# Minibinder variants against a Staphylococcus two-component response regulator

The target is a two-component response regulator from Staphylococcus.

Target sequence: MQQNQPFNMTVTITKIQALLRRTYDFTTQVNNLTVDDCELLLDAAKLKFNEETIDLTHTELQIMHSLFQNKGKFVSRNALIEKCWESEHFIDDNTLAVNITRLRKKLQKLGLTDFIETKKNVGYRVGDV

Starting binder sequence: PSEFERQFDQAQILLFLLLQVKGERRALAAARDLRRDVVENSQPSPEQRRTVALFDRYIARLERRIAAQ

Predicted starting complex, target first:
Amino acid sequence: MQQNQPFNMTVTITKIQALLRRTYDFTTQVNNLTVDDCELLLDAAKLKFNEETIDLTHTELQIMHSLFQNKGKFVSRNALIEKCWESEHFIDDNTLAVNITRLRKKLQKLGLTDFIETKKNVGYRVGDV
Amino acid sequence: PSEFERQFDQAQILLFLLLQVKGERRALAAARDLRRDVVENSQPSPEQRRTVALFDRYIARLERRIAAQ
């Protein structure tokens, strides 16, 4: 069956992966963040807790990165939307709410209930003070 | 998800990682290469034009960040 693919980025993706592999041969977890023993593994796009991991999408990774960088502080919806601007998949309040719900389900699978706190008209927080 | 959706999601994750590890200039070069691959290796379509526009917005954002340094 003849197939004309509408998009093909395979060559460049392969080149980037090779570059990152060379860089990561000696990479430590310096860029990783931790909140209440939950690790955000930036290089793997994963959450880790109690020896279990779960994969994150690009949008989920950017949201968690912003929350982990600001642990103990509320991050507003507008701040999250602006920090995820580079993804172009994340533009409005409905998309943010969907991603927060997905993250809560993933955190629950890791055994972390109520890990993301929502305060109406303020925003989202990880890591109670 | 379609093969395109997988490639696009993977490209975004790789750009994010490249930005964190290598900085804006290397991420910009990679985004430009990805954009070129879409233009050169895809059939003209509304999807192609939208994808090119998404890379153009990302590229412009990185260019502004670099210029502000």
């Amino acid at each position: 069956m003849q197939q004309n693919q509408p998009f093909n980025m395979t060559v460049t993706i392969t080149k980037i992966q090779a570059l990152l592999r060379r860089t990561y041969d000696f990479t430590t977890q310096v860029n990783n963040l931790t909140v209440d023993d939950c690790e955000l593994l930036l290089d793997a796009a994963k959450l880790k807790f109690n020896e279990e991991t779960i994969d994150l999408t690009h949008t989920e990774l950017q949201i968690m990165h912003s929350l982990f960088q600001n642990k103990g502080k509320f991050v507003s919806r507008n701040a999250l939307i602006e920090k995820c601007w580079e993804s172009e998949h994340f533009i409005d309040d409905n998309t943010l709410a969907v991603n927060i719900t997905r993250l809560r389900k993933k955190l629950q699978k890791l055994g972390l209930t109520d890990f993301i706190e929502t305060k109406k008209n303020v925003g989202y927080r990880v890591g109670d003070v | 998800p379609s093969e395109f959706e997988r490639q696009f999601d993977q490209a975004q994750i790789l750009l994010f990682l490249l930005l964190q590890v290598k900085g804006e200039r290397r991420a910009l070069a990679a985004a430009r290469d990805l954009r070129r691959d879409v233009v050169e290796n895809s059939q003209p379509s509304p999807e192609q034009r939208r994808t090119v526009a998404l890379f153009d917005r990302y590229i412009a954002r990185l260019e502004r960040r670099i210029a502000a340094q």

Binding was never measured; all structures and effects described here come from computational prediction.

## 1. L54Q

With L54Q, in helix 3 of the binder, predicted binding is unchanged. Leucine rests against target E88, whereas glutamine only grazes it, and binder A11 loses contact with target I13. Close packing at position 54 appears to matter little in this pose. The starting design remains the parent sequence.

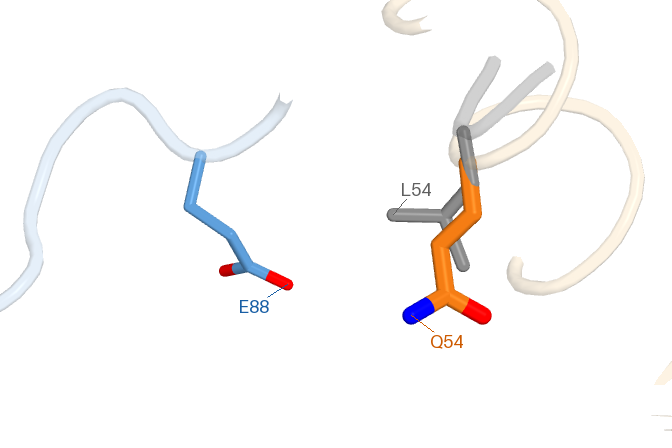
L54Q beside target E88, with the old side chain in gray, the new one in orange and target residues in blue. Each close-up shows one of several predicted models, with close polar atoms joined by dashes; a bond that most other predictions lack is treated as absent in the text.

## 2. E24Y

E24Y, in helix 2, gives a much higher predicted affinity. Neither glutamate nor tyrosine touches the target consistently, but the binder settles into a different position. Binder Q7, L15 and L34 gain contacts with target M9, I16 and K15, respectively, while binder A11, L18 and K22 lose theirs with target I13, L19 and T23. The benefit is probably indirect, arising through the new placement. This variant becomes the parent sequence.

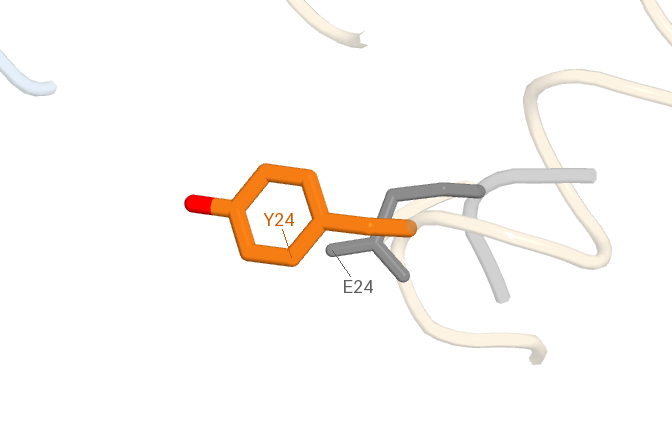
The E24Y site, with no target residue near enough to be drawn.

## 3. S45Q

The loop edit S45Q leaves predicted affinity about where it was. Serine only brushes target F7; the longer glutamine lies against it and hydrogen-bonds to its backbone. Meanwhile, binder Q43 and R61 lose hydrogen bonds to the backbone of target N4 and E82. The gains and losses may cancel, and the edit is not kept.

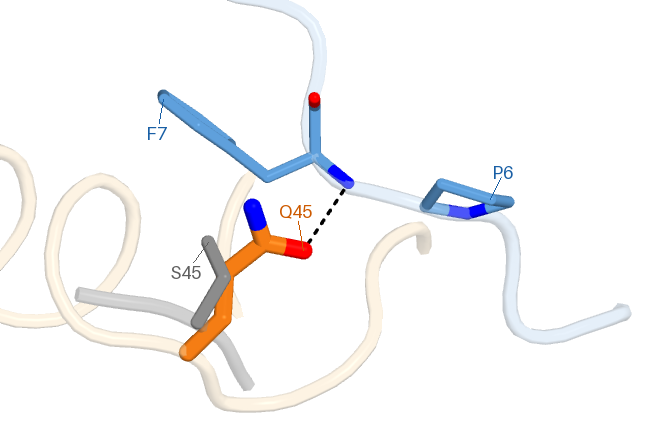
S45Q with target P6 and F7.

## 4. Q43A

Predicted binding is essentially unchanged by Q43A, in the same loop. Glutamine contacts target N4 and Q5 and hydrogen-bonds to the N4 backbone. Alanine gives up these interactions but retains the main-chain hydrogen bond with target Q5, which needs no particular side chain. The glutamine side chain therefore seems dispensable, although the parent sequence retains it.

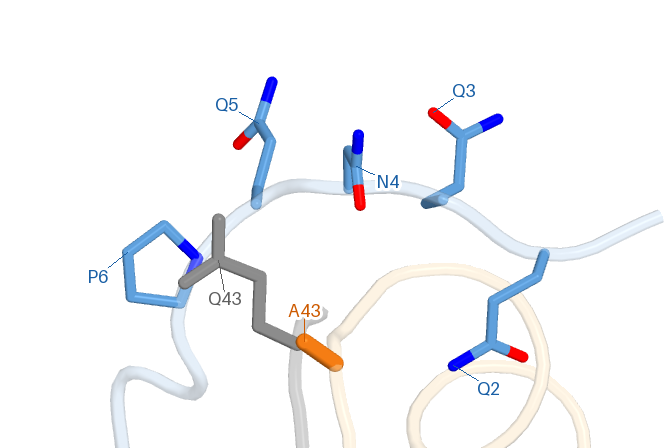
Q43A with target residues Q2 through P6.

## 5. V39A

V39A, in helix 2, is predicted to destabilize the complex. Neither residue has a persistent target contact, yet the binder moves. The contacts of binder Q7, L15 and L34 that arrived with E24Y disappear, while binder F4, Q12 and K22 engage target F7, W85 and T23. Valine may support the binder's own structure and hence its placement, but local contacts do not explain the result. V39 stays.

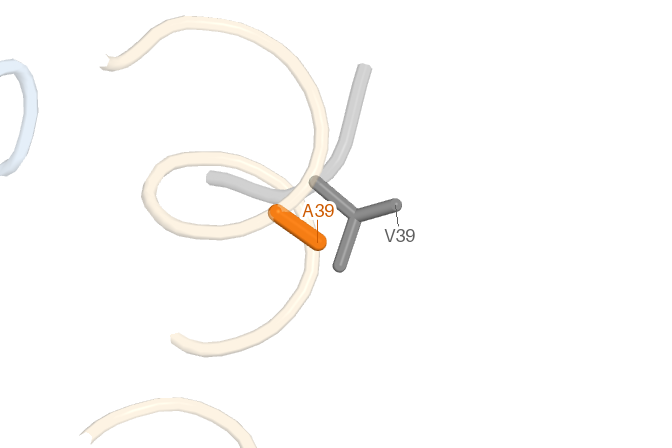
The V39A site, with the parent binder superimposed on the variant's pose and no target residue close enough to draw.

## 6. L34P

The modelled interface deteriorates severely with L34P, in helix 2. Leucine sits against target K15, I16 and L19, whereas the proline variant cannot be placed on the target with confidence. Proline lacks the amide hydrogen needed for helical hydrogen bonding, so the edit probably distorts the helix as well as removing a hydrophobic contact. It is discarded.

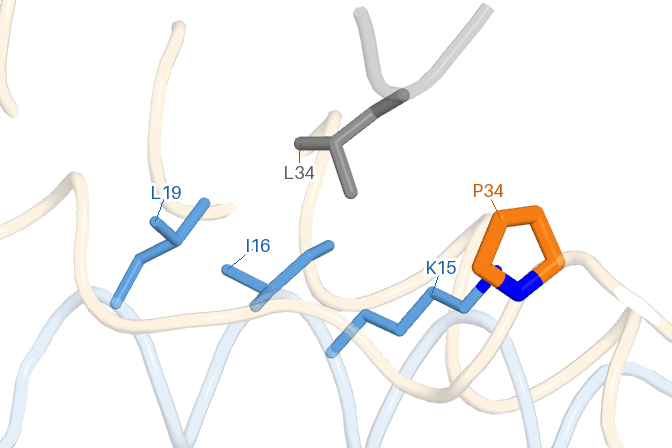
L34P superimposed on the parent's pose, with target K15, I16 and L19.

## 7. A11L, I13L and R57M

This variant combines A11L and I13L in helix 1 with R57M in helix 3, and its predicted binding is greatly improved. Binder A11 only skims target M9, I13 and I16, while leucine makes firm contact with M9. Position 13 exchanges target A45, T57 and H58 for L61. At position 57, arginine lightly touches target W85, S87 and E88, whereas methionine lies along W85, E88, H89 and F90.

Elsewhere, binder Q7, Q12 and F16 gain contacts with target I13, W85 and K83. Binder F16 leaves target L61, V21 leaves target L20, and R61 loses its hydrogen bond to the target K83 backbone. Better nonpolar packing is a plausible cause, but this variant alone cannot apportion the credit. All three edits enter the parent sequence.

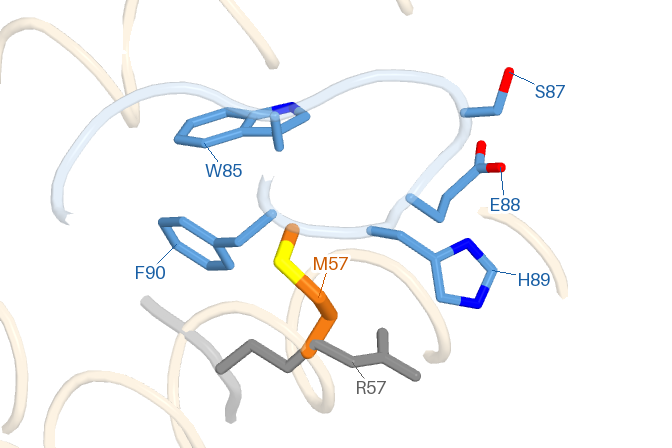
R57M with target W85, S87, E88, H89 and F90.

## 8. D37S, R50Y and Y58H

Predicted affinity is far lower when D37S in helix 2 is combined with R50Y and Y58H in helix 3. The salt bridge from binder D37 to target K15 becomes a hydrogen bond from serine. Position 50 loses its salt bridge to target E88, and histidine at 58 does not maintain the tyrosine's contact with target W85. Binder Q12 also loses target W85, and binder F16 and Q20 lose target K83. Weaker charge pairing and lost aromatic packing could both contribute. None of the edits is kept.

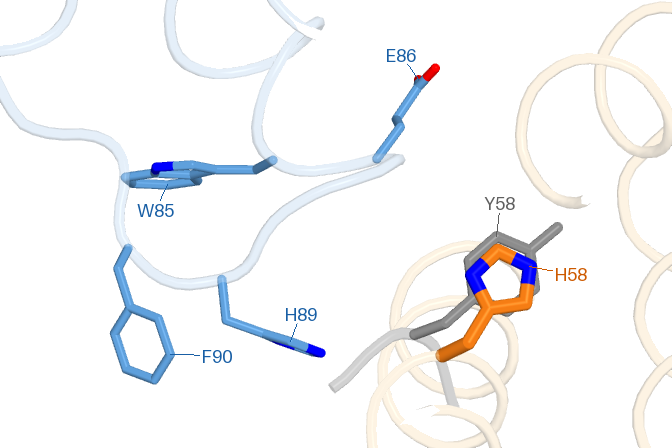
Y58H with target W85, E86, H89 and F90.

## 9. L13M

L13M, in helix 1, reduces predicted binding. Both side chains contact target L61. Binder V21 gains a contact with target L20, and binder L54 loses one with target E88. These changes offer no clear explanation, though the more flexible methionine may fit the site less snugly. L13 is retained.

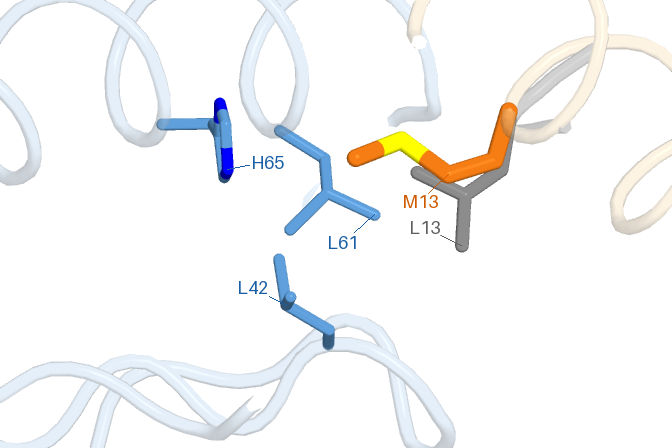
L13M with target L42, L61 and H65.

## 10. S42A

Predicted affinity is lower with the loop edit S42A. Serine and alanine both rest against target F7, and the only change elsewhere is an added contact between binder V21 and target L20. The contacts do not account for the decline; the serine hydroxyl may help shape the binder's loop. The parent sequence keeps S42.

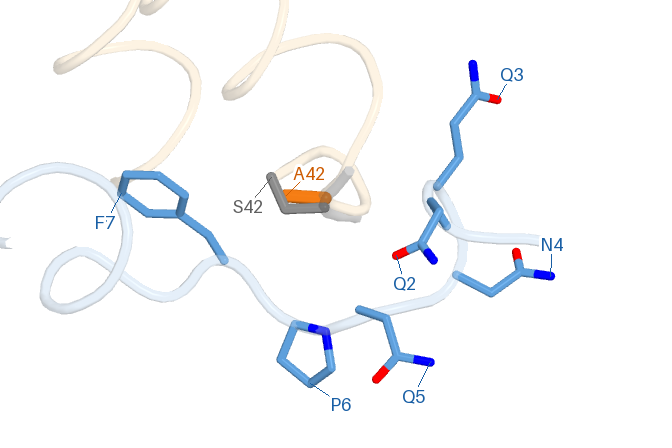
S42A with target residues Q2 through F7.

## 11. L17M

With L17M, in helix 1, the modelled interface deteriorates. Leucine sits firmly against target H65, while methionine makes only glancing contact with target L20, V30 and H65. Binder V21 reaches target L20, but L54 loses target E88 and R61 loses its hydrogen bond to the target I81 backbone. The compact, branched leucine appears to fill this site better and is retained.

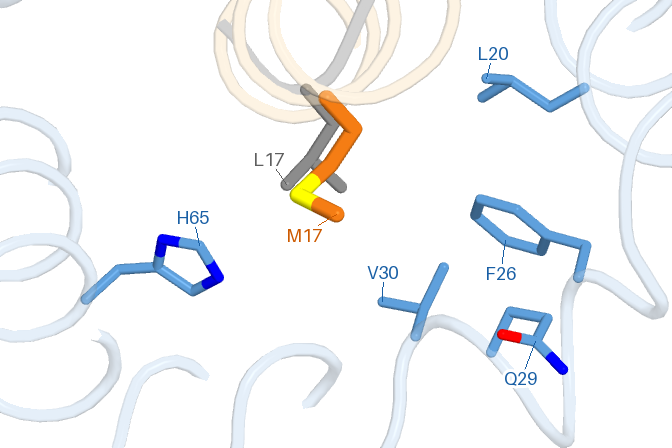
L17M with target L20, F26, Q29, V30 and H65.

## 12. F16M

F16M, also in helix 1, is predicted to destabilize the complex substantially. The phenylalanine ring is surrounded by target Q62, H65, K83 and W85; methionine only brushes the first three. Nearby, binder Q12 loses target W85 and binder Q20 loses its hydrogen bond to target K83. A broad, rigid ring probably fills this site and steadies its neighbors in a way that a slender chain cannot. The edit is dropped.

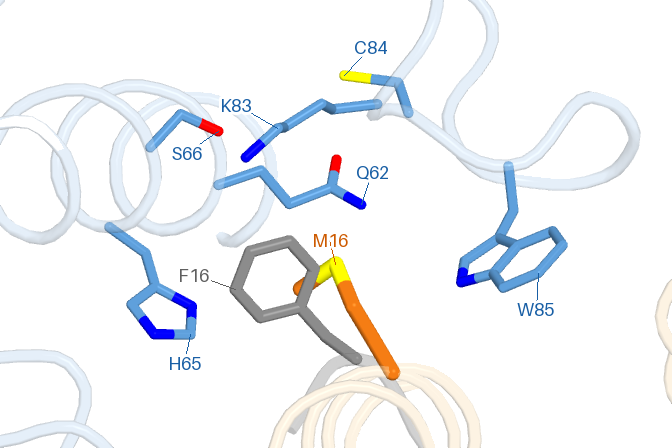
F16M with target Q62, H65, S66, K83, C84 and W85.

## 13. L17F

Placing phenylalanine in helix 1 through L17F gives a much lower predicted affinity. The ring contacts target L20 and L42 in place of leucine's partner, target H65. Some contacts form elsewhere, but binder Q12, F16 and Q20 lose their interactions with target W85, Q62 and K83. Together with L17M, this suggests that position 17 depends on shape as well as hydrophobicity, since neither replacement preserves the fit against target H65. Leucine stays.

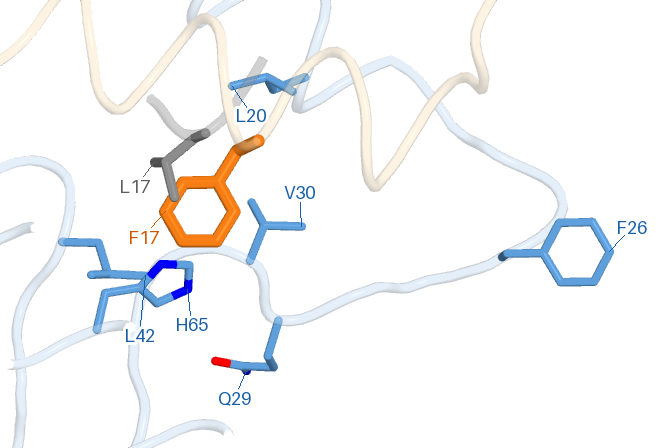
L17F with target L20, F26, Q29, V30, L42 and H65.

## 14. D9G, L11V and L19R

Three helix 1 edits, D9G, L11V and L19R, together reduce predicted binding sharply. Glycine loses the aspartate's light contact with target H58. Valine keeps target M9 and adds target I13, and arginine, like the leucine before it, only grazes target K83, now also brushing W85. Binder Q12 and L54 lose target W85, and binder Q20 loses its bond to target K83. Glycine may weaken the helix, and arginine may be repelled by the target lysine, but the effects cannot be separated. The parent sequence is unchanged.

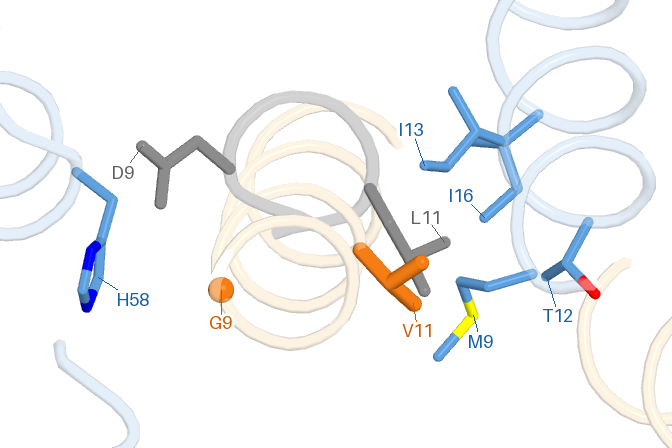
L11V and D9G with target M9, T12, I13, I16 and H58.

## 15. M57R

M57R restores the original helix 3 residue, and predicted binding is improved. Methionine lies along target W85, E88, H89 and F90; arginine keeps the H89 contact and hydrogen-bonds to the E88 backbone. Hydrogen bonds also form from the backbone of binder D9 to target H58, and between the backbones of binder Q43 and target Q3.

A hydrogen-bond donor seems to suit this acidic target loop better than broader nonpolar contact does. The reversal also implies that the gain in variant 7 comes from A11L, I13L or both. This variant becomes the parent sequence.

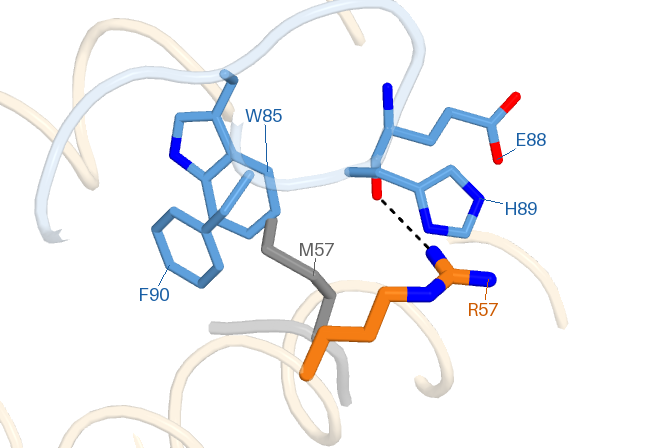
M57R with target W85, E88, H89 and F90.

## 16. Q12R

The modelled interface deteriorates markedly with Q12R, in helix 1. Glutamine lies against target W85, hydrogen-bonds to it through its own backbone, and also bonds to the target E88 backbone. Arginine instead contacts target H58 and forms a salt bridge with target E86, and the hydrogen bonds that binder D9 and Q43 gained with M57R disappear. The new charge pair apparently cannot replace the glutamine's close fit. Q12 is retained.

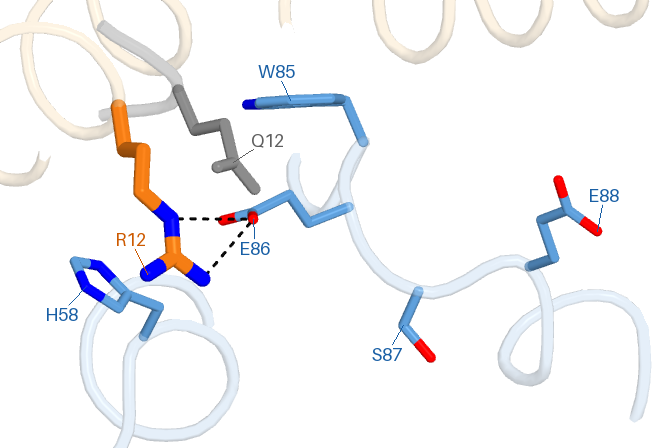
Q12R with target H58, W85, E86, S87 and E88.

## 17. K22N

K22N, in helix 1, has no appreciable effect on predicted affinity. Lysine brushes target L19 and T23, and asparagine brushes target L20 and T23, so the position appears peripheral. The main-chain bond between binder Q43 and target Q3 is lost without evident cost. The edit is not carried forward.

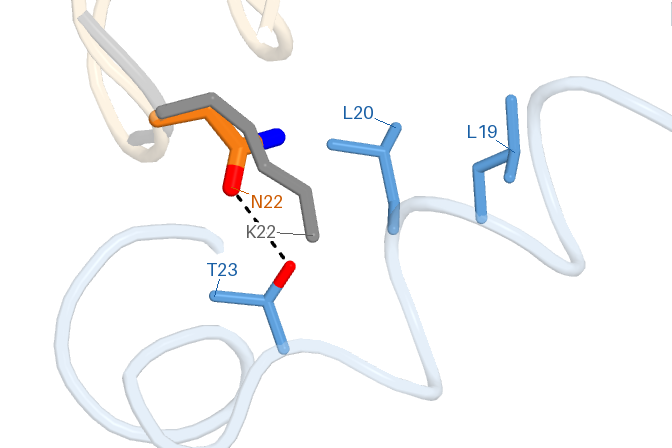
K22N with target L19, L20 and T23.

## 18. L14K, L19N and R61Y

L14K and L19N in helix 1, together with R61Y in helix 3, are predicted to destabilize the complex strongly. Binder L14 lies against target I13, I16 and Q17; lysine contacts I16 and L20, bringing a charge to a largely nonpolar surface. Asparagine at 19 loses the leucine's contact with target K83. Tyrosine at 61 meets target E86, giving up the arginine's contact with target F90 and its hydrogen bond to the target I81 backbone. Binder D9 and Q12 also lose backbone hydrogen bonds to target H58 and W85. Any of the three edits could be responsible, and none is kept.

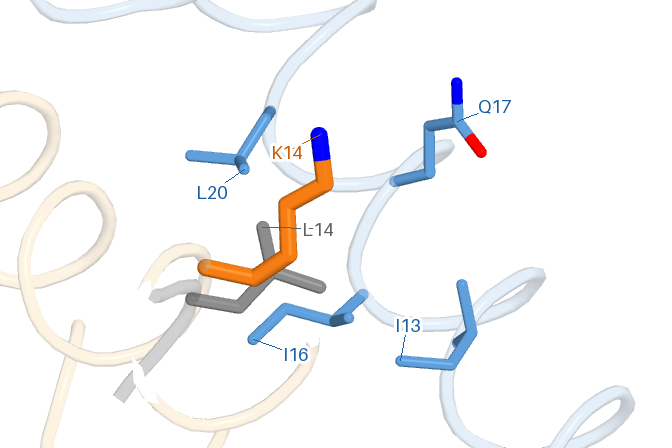
L14K with target I13, I16, Q17 and L20.

## 19. R50E

Predicted affinity is much lower with R50E, in helix 3. Arginine forms a salt bridge with target E88, whereas glutamate sets a second negative charge beside it. Binder L18 also loses target L20, and binder Q43 loses its main-chain bond to target Q3. Turning attraction into repulsion is the likely cause, consistent with the decline in variant 8, which also removes this salt bridge. R50 stays.

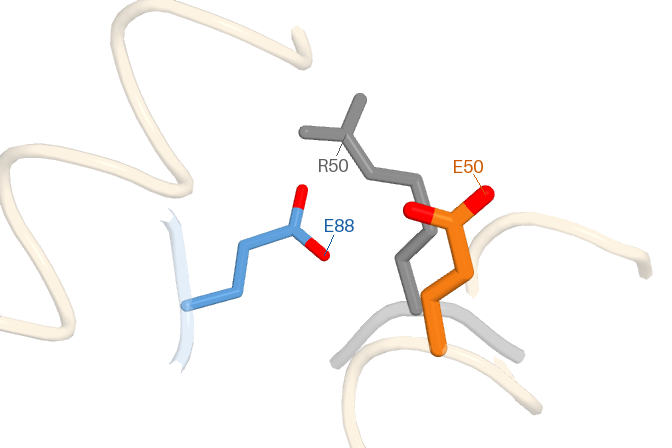
R50E with target E88.

## Final design and target preferences

The best design is variant 15, which differs from the start by A11L, I13L and E24Y. Its interface is modelled with confidence, and its predicted affinity is much higher than that of the starting binder.

Final binder sequence: PSEFERQFDQLQLLLFLLLQVKGYRRALAAARDLRRDVVENSQPSPEQRRTVALFDRYIARLERRIAAQ

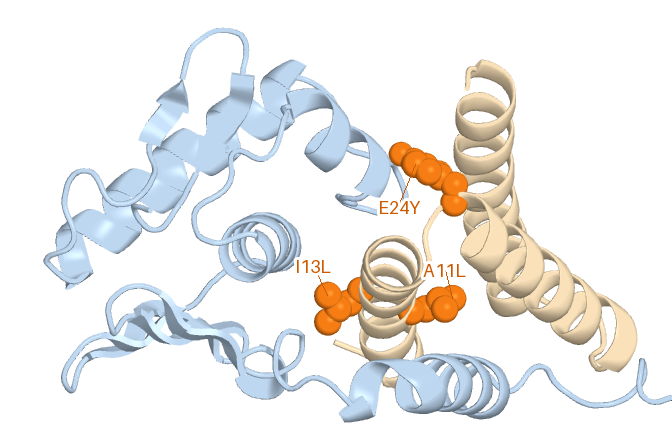
The final complex, with the target in pale blue, the binder in pale orange and side chains that differ from the start as orange spheres.

The predictions favor closely fitted nonpolar side chains along binder helix 1. Single edits support an aromatic ring at 16, against target Q62, H65 and K83, and leucine at both 13, against target L42, and 17, against target L20 and H65. Binder L11, L14 and L34 cover the target helix bearing M9, I13 and I16, although their side-chain preferences are less well isolated.

Around target W85 and E88, the predictions favor specific polar partners: glutamine at binder position 12, a positive charge at 50 and arginine at 57. Binder D37, Y58 and R61 meet target K15, W85 and F90, respectively, but are tested only in combinations. Tyrosine at 24, which hydrogen-bonds to target E82 in the final model, is favored along with V39 and S42, possibly for indirect structural reasons. Binder positions 22, 43, 45 and 54 tolerate the edits tried.

The changes to avoid, according to these predictions, are proline within helix 2, a negative charge facing target E88, arginine at binder position 12, methionine at 13, 16 or 17, and phenylalanine at 17. New contacts offer little when they come at the expense of the fit around target H65, K83 and W85.